Scientist: The surface this minibinder covers is a patch of strands and an adjoining loop on a thioesterase domain-containing protein.

The target sequence is MNGEELHYGVTALPELYKEWSATGMVANIGTRIVEVAYGKLVLEANMTAEAHGFPTSRGPIVHGGAIATIADEALASVAFTHAEEGETTVTADLKVDFLRPAKPGRLVARATLRHRTKRLAFCETTVEQGDGNIVAEARAVIAYVKA

The starting binder is SAPARLVLAAADDDPDDWETPLGLILHYDHIAAEFLRLFAESPDGGVIRGARSPREAGDRILAGLESGEVSAARMKAFVRDFVPRLRASVEAAQ

Computed backbone of the complex, before any changes:
């Protein structure tokens, strides 16, 4: 309990996100950290019709793959808040329940680490749009591996 | 099923690590539902009385282990006894 806010994974994650935001999937989704703590994480991204949309007869919605991406980022990263120096996290299992369509705009993922063992973290997240509107729920088994 | 095989593999990898199999059991809904049904009849089963979902019940078990309301020793034994039951179910599905 003492030193949890100074734990390696908690202090390192924001700096890693700066690096990860330069290229690749994190850059393409545009994910930012809103809040980070030991076993808790809030991420946000602004989803656009152009980059993340899927056409429907009622207009574009956010593609399920983009929702799954921010969910996976949140799940792996909340597990990372428990990581020691020299470790990284990998997703071993991801389940996403798509509860309602999301419109282009801001999405917020709120993740928690449910249970930690020596080698695994069991994590869960909501993906929200607007004030308390949950568009998806997800959970994952995350493994700690040497970096 | 793939989830059941993960539980069995974790149990086989380190017989003294009951926490990893428990985490996997509670993570997968179909496995959790069977585990919780049996756990409800065990000495510590009162901790999940009135839970509205398998996820809530699982959360109560994890919190109970943290607080001591659920005995770690009894949970270790319960997980150990559940694994052969799960293994038999996987083999019967072949």
């Amino acid at each position: 309990m003492n030193g949890e806010e100074l734990h390696y994974g908690v202090t390192a994650l924001p700096e890693l996100y700066k690096e990860w935001s330069a290229t690749g999937m994190v850059a393409n989704i545009g994910t930012r950290i809103v809040e980070v703590a030991y076993g808790k994480l809030v991420l946000e991204a602004n989803m656009t019709a152009e980059a993340h949309g899927f056409p429907t007869s009622r207009g574009p919605i956010v593609h399920g793959g983009a929702i799954a991406t921010i969910a996976d980022e949140a799940l792996a990263s909340v597990a990372f808040t428990h990581a020691e120096e020299g470790e990284t996290t990998v997703t071993a299992d991801l389940k996403v329940d798509f509860l309602r369509p999301a419109k282009p705009g801001r999405l917020v993922a709120r993740a928690t680490l449910r249970h930690r063992t020596k080698r695994l973290a069991f994590c869960e997240t909501t993906v929200e749009q607007g004030d308390g509107n949950i568009v998806a729920e997800a959970r994952a088994v995350i493994a700690y591996v040497k970096a | 099923s793939a989830p059941a095989r993960l539980v069995l593999a974790a149990a086989d990898d380190d017989p003294d690590d009951w926490e990893t199999p428990l985490g996997l059991i509670l993570h997968y809904d179909h496995i959790a539902a069977e585990f919780l049904r049996l756990f409800a009849e065990s000495p510590d089963g009162g901790v999940i009385r009135g839970a509205r979902s398998p996820r809530e019940a699982g959360d109560r078990i994890l919190a109970g282990l943290e607080s001591g309301e659920v005995s770690a020793a009894r949970m270790k034994a319960f997980v150990r006894d559940f694994v052969p039951r799960l293994r038999a179910s996987v083999e019967a599905a072949q």

How do they meet?

Colleague: All the structures and binding outcomes here are predicted by computation, not measured. The target offers basic R114, R119 and R139, acidic D93 and E124, and nonpolar L120, F122 and V141. Binder L24 and H27 in helix 2 rest on F122, while binder D13, D29 and D59 form salt bridges with R119, R139 and R114, respectively.

Scientist: Take that design as the parent, our best so far. Does Y28K leave binding unchanged?

Colleague: No, predicted binding drops sharply. Binder Y28, in the loop after helix 2, lies against target D93 and hydrogen bonds to it. Lysine might seem a natural partner for aspartate, but this variant has no reliable placement on the target. Charge apparently cannot replace the ring and its hydroxyl.

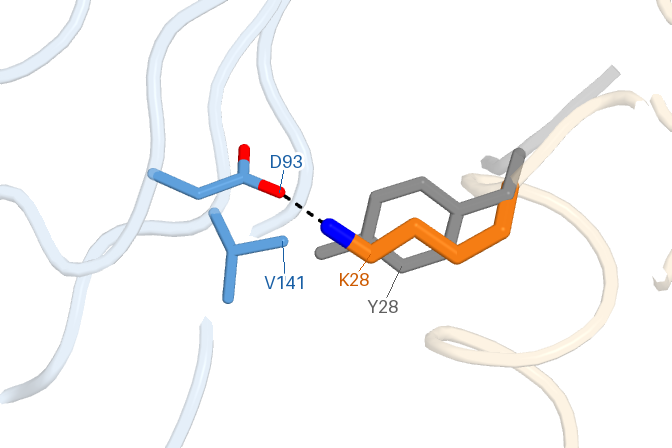
Binder swap Y28K beside target D93 and V141, with the old side chain gray, the new one orange and target residues blue. Throughout, dashed lines are the polar contacts of just the one model drawn; a bond that most other predictions lack is treated as absent in the text.

Scientist: How would you rate T20H?

Colleague: Harmful, most likely, going by the prediction. Binder T20 in helix 2 touches and hydrogen bonds to target T117. With histidine the binding arrangement becomes uncertain, perhaps because a ring fits poorly where a small hydroxyl side chain sits.

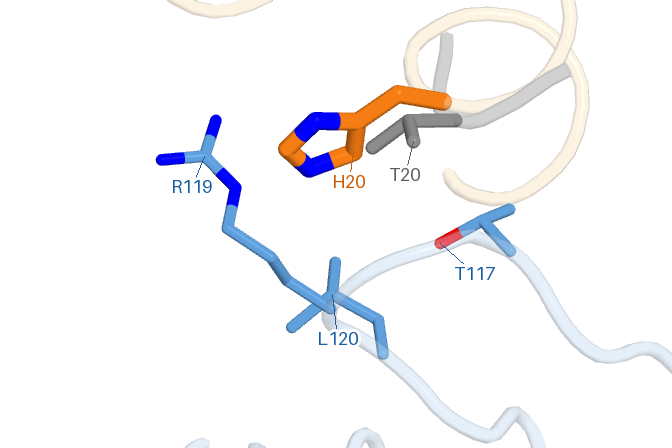
Binder swap T20H with target T117, R119 and L120.

Scientist: In which direction does E91R push binding?

Colleague: Upward, in the prediction, so this variant becomes the parent. Neither residue at this helix 6 position keeps contact with the target. Elsewhere, binder L24 gains target L120, while T20 stops nestling against T117 and backbone hydrogen bonds to target H115 and R114 disappear. These shifts don't clearly explain the gain.

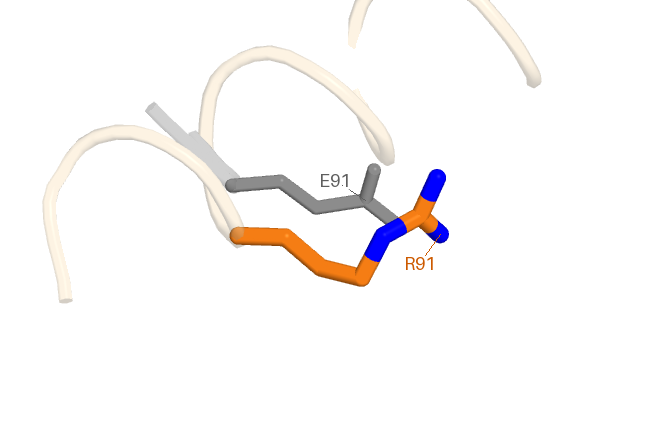
Binder swap E91R, with no target residue near enough to draw.

Scientist: Can G58A be regarded as beneficial for engaging the target?

Colleague: Yes, it is predicted to help, and it carries forward. Glycine and alanine both only graze target R114, but alanine generally favors helices and may steady helix 5. Binder D14 also gains a salt bridge with target K118, while binder R55 loses a backbone hydrogen bond to R114.

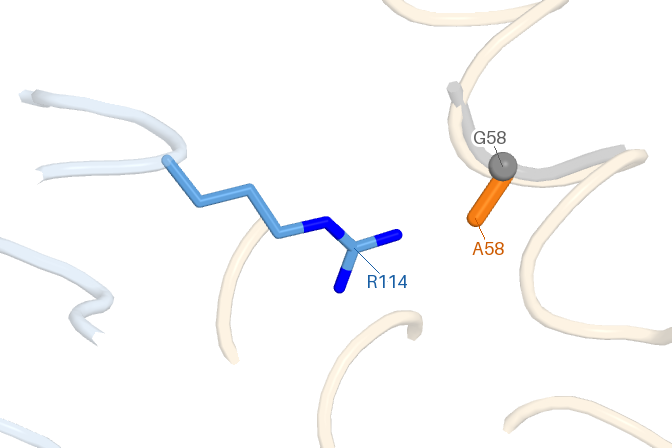
Binder swap G58A beside target R114.

Scientist: Does H27Y+A32R help or hurt?

Colleague: It helps predicted binding, and both swaps join the parent. Binder Y27 keeps histidine's contacts with target F122, R139 and V141, including the backbone hydrogen bond to R139. It also reaches target A140 and hydrogen bonds to its backbone. In helix 3, where A32 has no lasting contact, R32 brings a like charge near R139. The tyrosine looks the likelier contributor, but this pair cannot separate them.

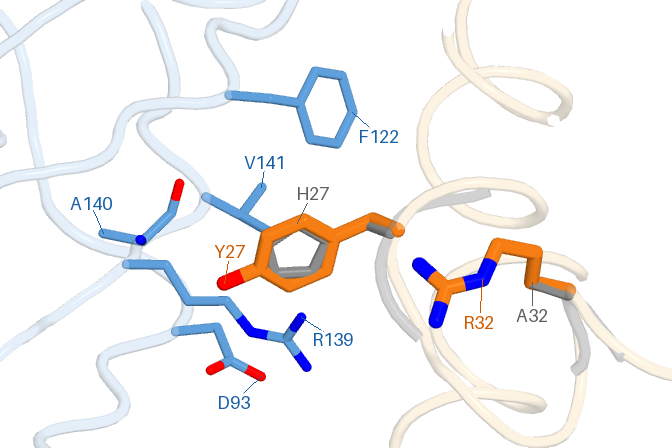
Binder swaps H27Y+A32R with target D93, F122, R139, A140 and V141.

Scientist: Does E19N give better affinity than the parent has?

Colleague: No, much poorer predicted affinity. Binder E19 in helix 2 only brushes target T117. Asparagine sits more closely against it, and binder Y27 gains contact with target D93. However, the parent holds target R119 through a backbone hydrogen bond from binder A10 and a salt bridge from D17, and both vanish. That trade may be the cost.

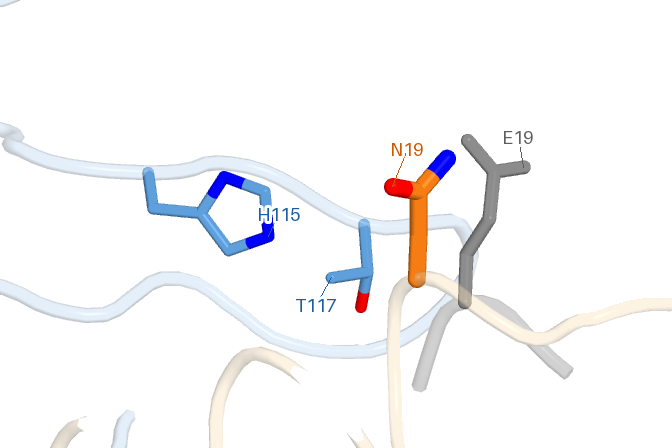
Binder swap E19N with target H115 and T117.

Scientist: Does L24Y leave binding unchanged?

Colleague: No, computed binding goes down. Leucine and tyrosine both rest on target L120, F122 and V141, so the larger residue finds no new partner. Despite some gains elsewhere, binder A10 and D17 lose contacts with target R119, and D14 loses K118. The extra bulk may shift the binder on that loop.

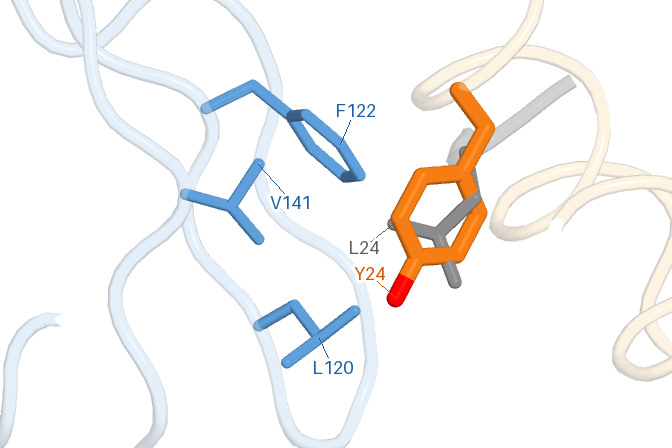
Binder swap L24Y against target L120, F122 and V141.

Scientist: What is your rating of D13R+L62T?

Colleague: Most likely very harmful, as modelled. In helix 1, binder D13's salt bridge with target R119 gives way to an arginine lying against another arginine, and binder A10, D17 and T20 lose contacts with R119 too. In helix 5, binder L62 leans on target H115, which the shorter threonine hardly reaches. Either swap could be responsible, or both.

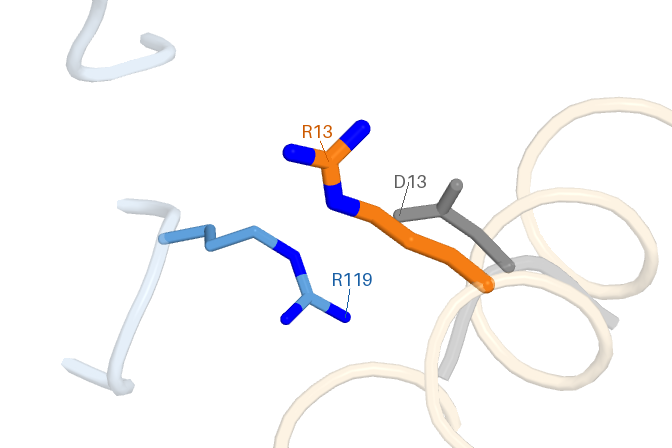
Binder swap D13R beside target R119.

Scientist: Which way does Y28R push binding?

Colleague: Steeply downward, in the prediction. Binder Y28's contact and hydrogen bond with target D93 give way to a complex with no dependable arrangement. Since lysine fares similarly, the position seems to need tyrosine's shape or hydroxyl more than a positive charge.

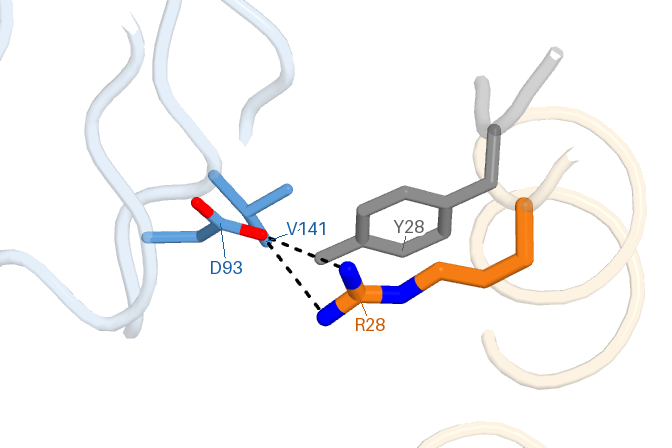
Binder swap Y28R with target D93 and V141.

Scientist: Could E19T count as beneficial?

Colleague: No, it is predicted to be strongly detrimental. Threonine presses on target T117, which glutamate only skims, and makes a backbone hydrogen bond to target H115. Yet binder A10 and D17 again lose contacts with target R119, and D14 loses K118. Glutamate may matter indirectly, through its charge near this basic loop or by supporting helix 2.

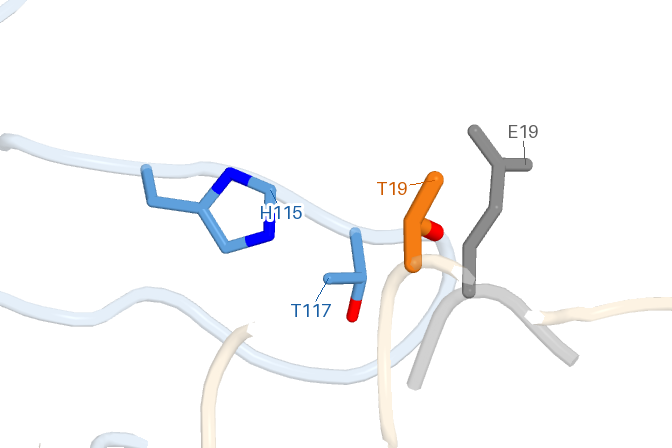
Binder swap E19T with target H115 and T117.

Scientist: Does G23M+H30P help or hurt?

Colleague: It hurts predicted binding badly. Binder G23 in helix 2 scarcely meets target H115 and F122, whereas methionine contacts both, plus T117. Position 30 has no steady target contact with either residue. Binder Y27 loses its hydrogen bonds to the target's R139 and A140 backbone. Methionine may wedge the surfaces apart, or proline may distort helix 3; the pair leaves that open.

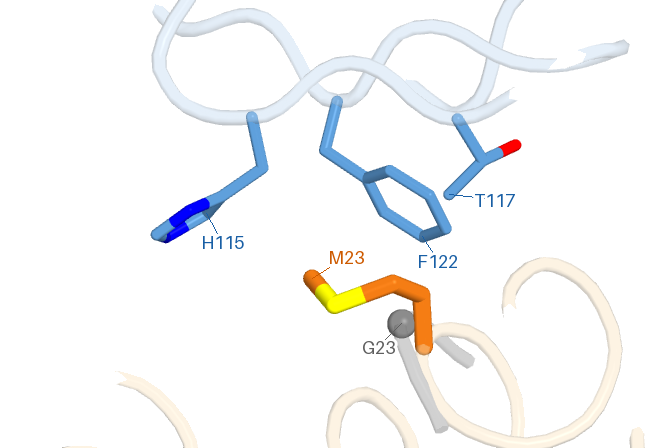
Binder swap G23M with target H115, T117 and F122.

Scientist: Does E19N+D59Y improve on the parent's affinity?

Colleague: No, expected affinity is far poorer. Binder N19 settles against target H115 and T117, while A10 and D17 again let go of R119. In helix 5, Y59 trades aspartate's salt bridge with target R114 for contact with R114 and a hydrogen bond to target E124. E19N alone already carries a large penalty, so we can only say that D59Y does not rescue it.

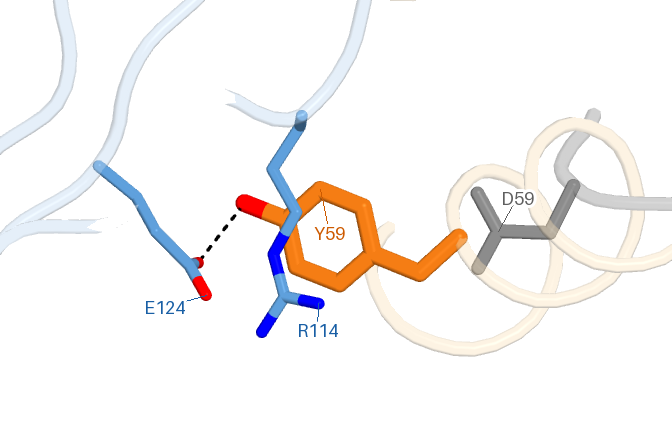
Binder swap D59Y with target R114 and E124.

Scientist: Does L6R+R74E leave binding unchanged?

Colleague: Yes, predicted binding is about the same, and the parent stays. Binder L6 in helix 1 has no regular partner on the target, while arginine forms a salt bridge with D93 and a hydrogen bond to the A92 backbone. Position 74 in helix 6 stays out of the interface. The new bonds may barely repay the cost of immobilizing and dehydrating arginine, or R74E may offset them.

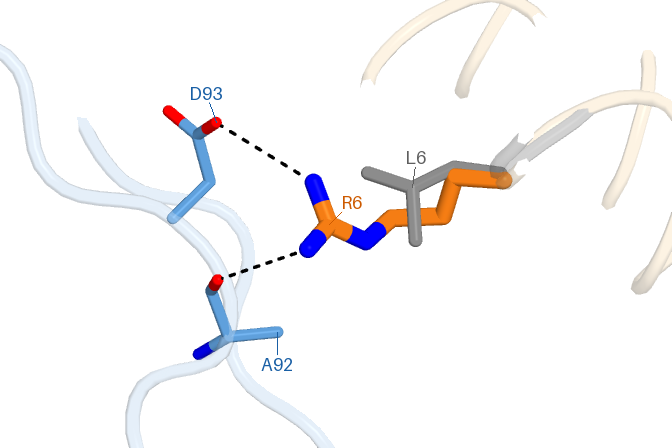
Binder swap L6R with target A92 and D93.

Scientist: How does Y27V rate?

Colleague: Very harmful, most likely, according to the prediction. Binder Y27 spans target F122, R139, A140 and V141, but valine retains only F122 and none of the hydrogen bonds. It is probably too short to cover these strands.

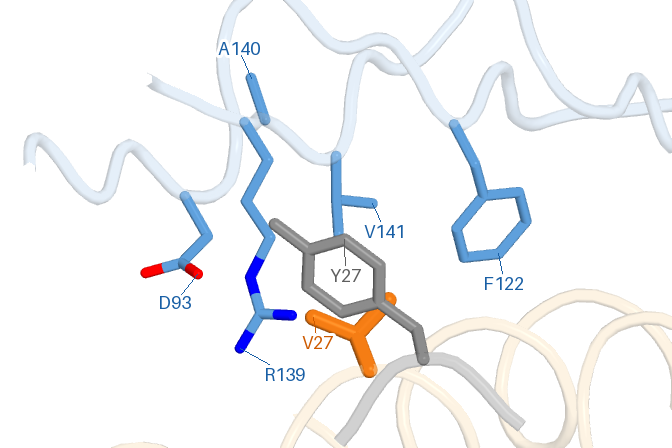
Binder swap Y27V with target D93, F122, R139, A140 and V141.

Scientist: In which direction does Y27F move binding?

Colleague: Downward in the prediction, though less than valine does. Phenylalanine keeps the ring contacts and the backbone hydrogen bond to target R139, but loses the bond to the A140 backbone. That suggests both the ring and the hydroxyl contribute.

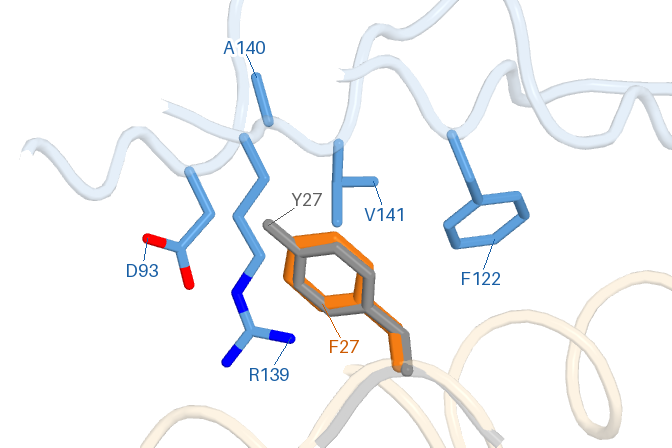
Binder swap Y27F with target D93, F122, R139, A140 and V141.

Scientist: Which design comes out best overall?

Colleague: The one carrying H27Y+A32R+G58A+E91R. It is predicted to bind far better than the starting design, with a confidently modelled interface.

Its sequence is SAPARLVLAAADDDPDDWETPLGLILYYDHIRAEFLRLFAESPDGGVIRGARSPREAADRILAGLESGEVSAARMKAFVRDFVPRLRASVRAAQ

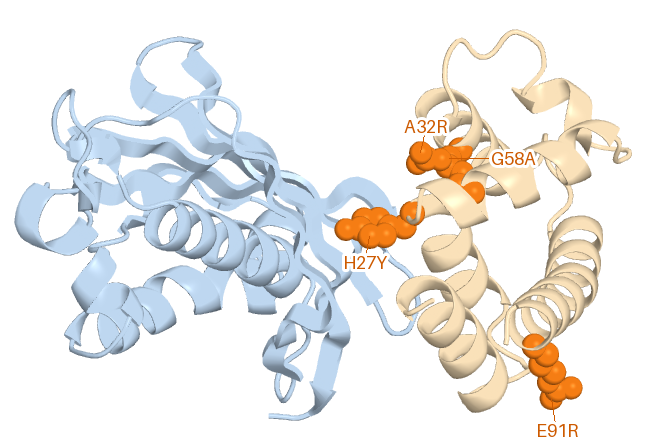
The whole final complex, with the target pale blue, the binder pale orange and side chains that differ from the start as orange spheres.

Scientist: So what does this target want from a binder?

Colleague: The predictions favor tyrosine at binder position 27, covering target F122 through to the R139–V141 strand, and another at 28 against D93. They prefer leucine to tyrosine at 24, over L120, F122 and V141, and threonine to histidine at 20, beside T117.

Around that center, the favored design meets the target's basic residues with acids: D13 and D17 with R119, D14 with K118, D29 with R139 and D59 with R114, though none is tested by a swap of its own. Binder R55 pairs with target E124, and L62 rests on H115. Glutamate at 19, alanine at 58 and arginine at 91 are favored despite little or no direct contact.

The predictions argue against basic residues at 28, a short side chain at 27, and asparagine or threonine at 19. They also caution against adding local contacts at the expense of the hold on target K118 and R119, or on the R139–A140 backbone.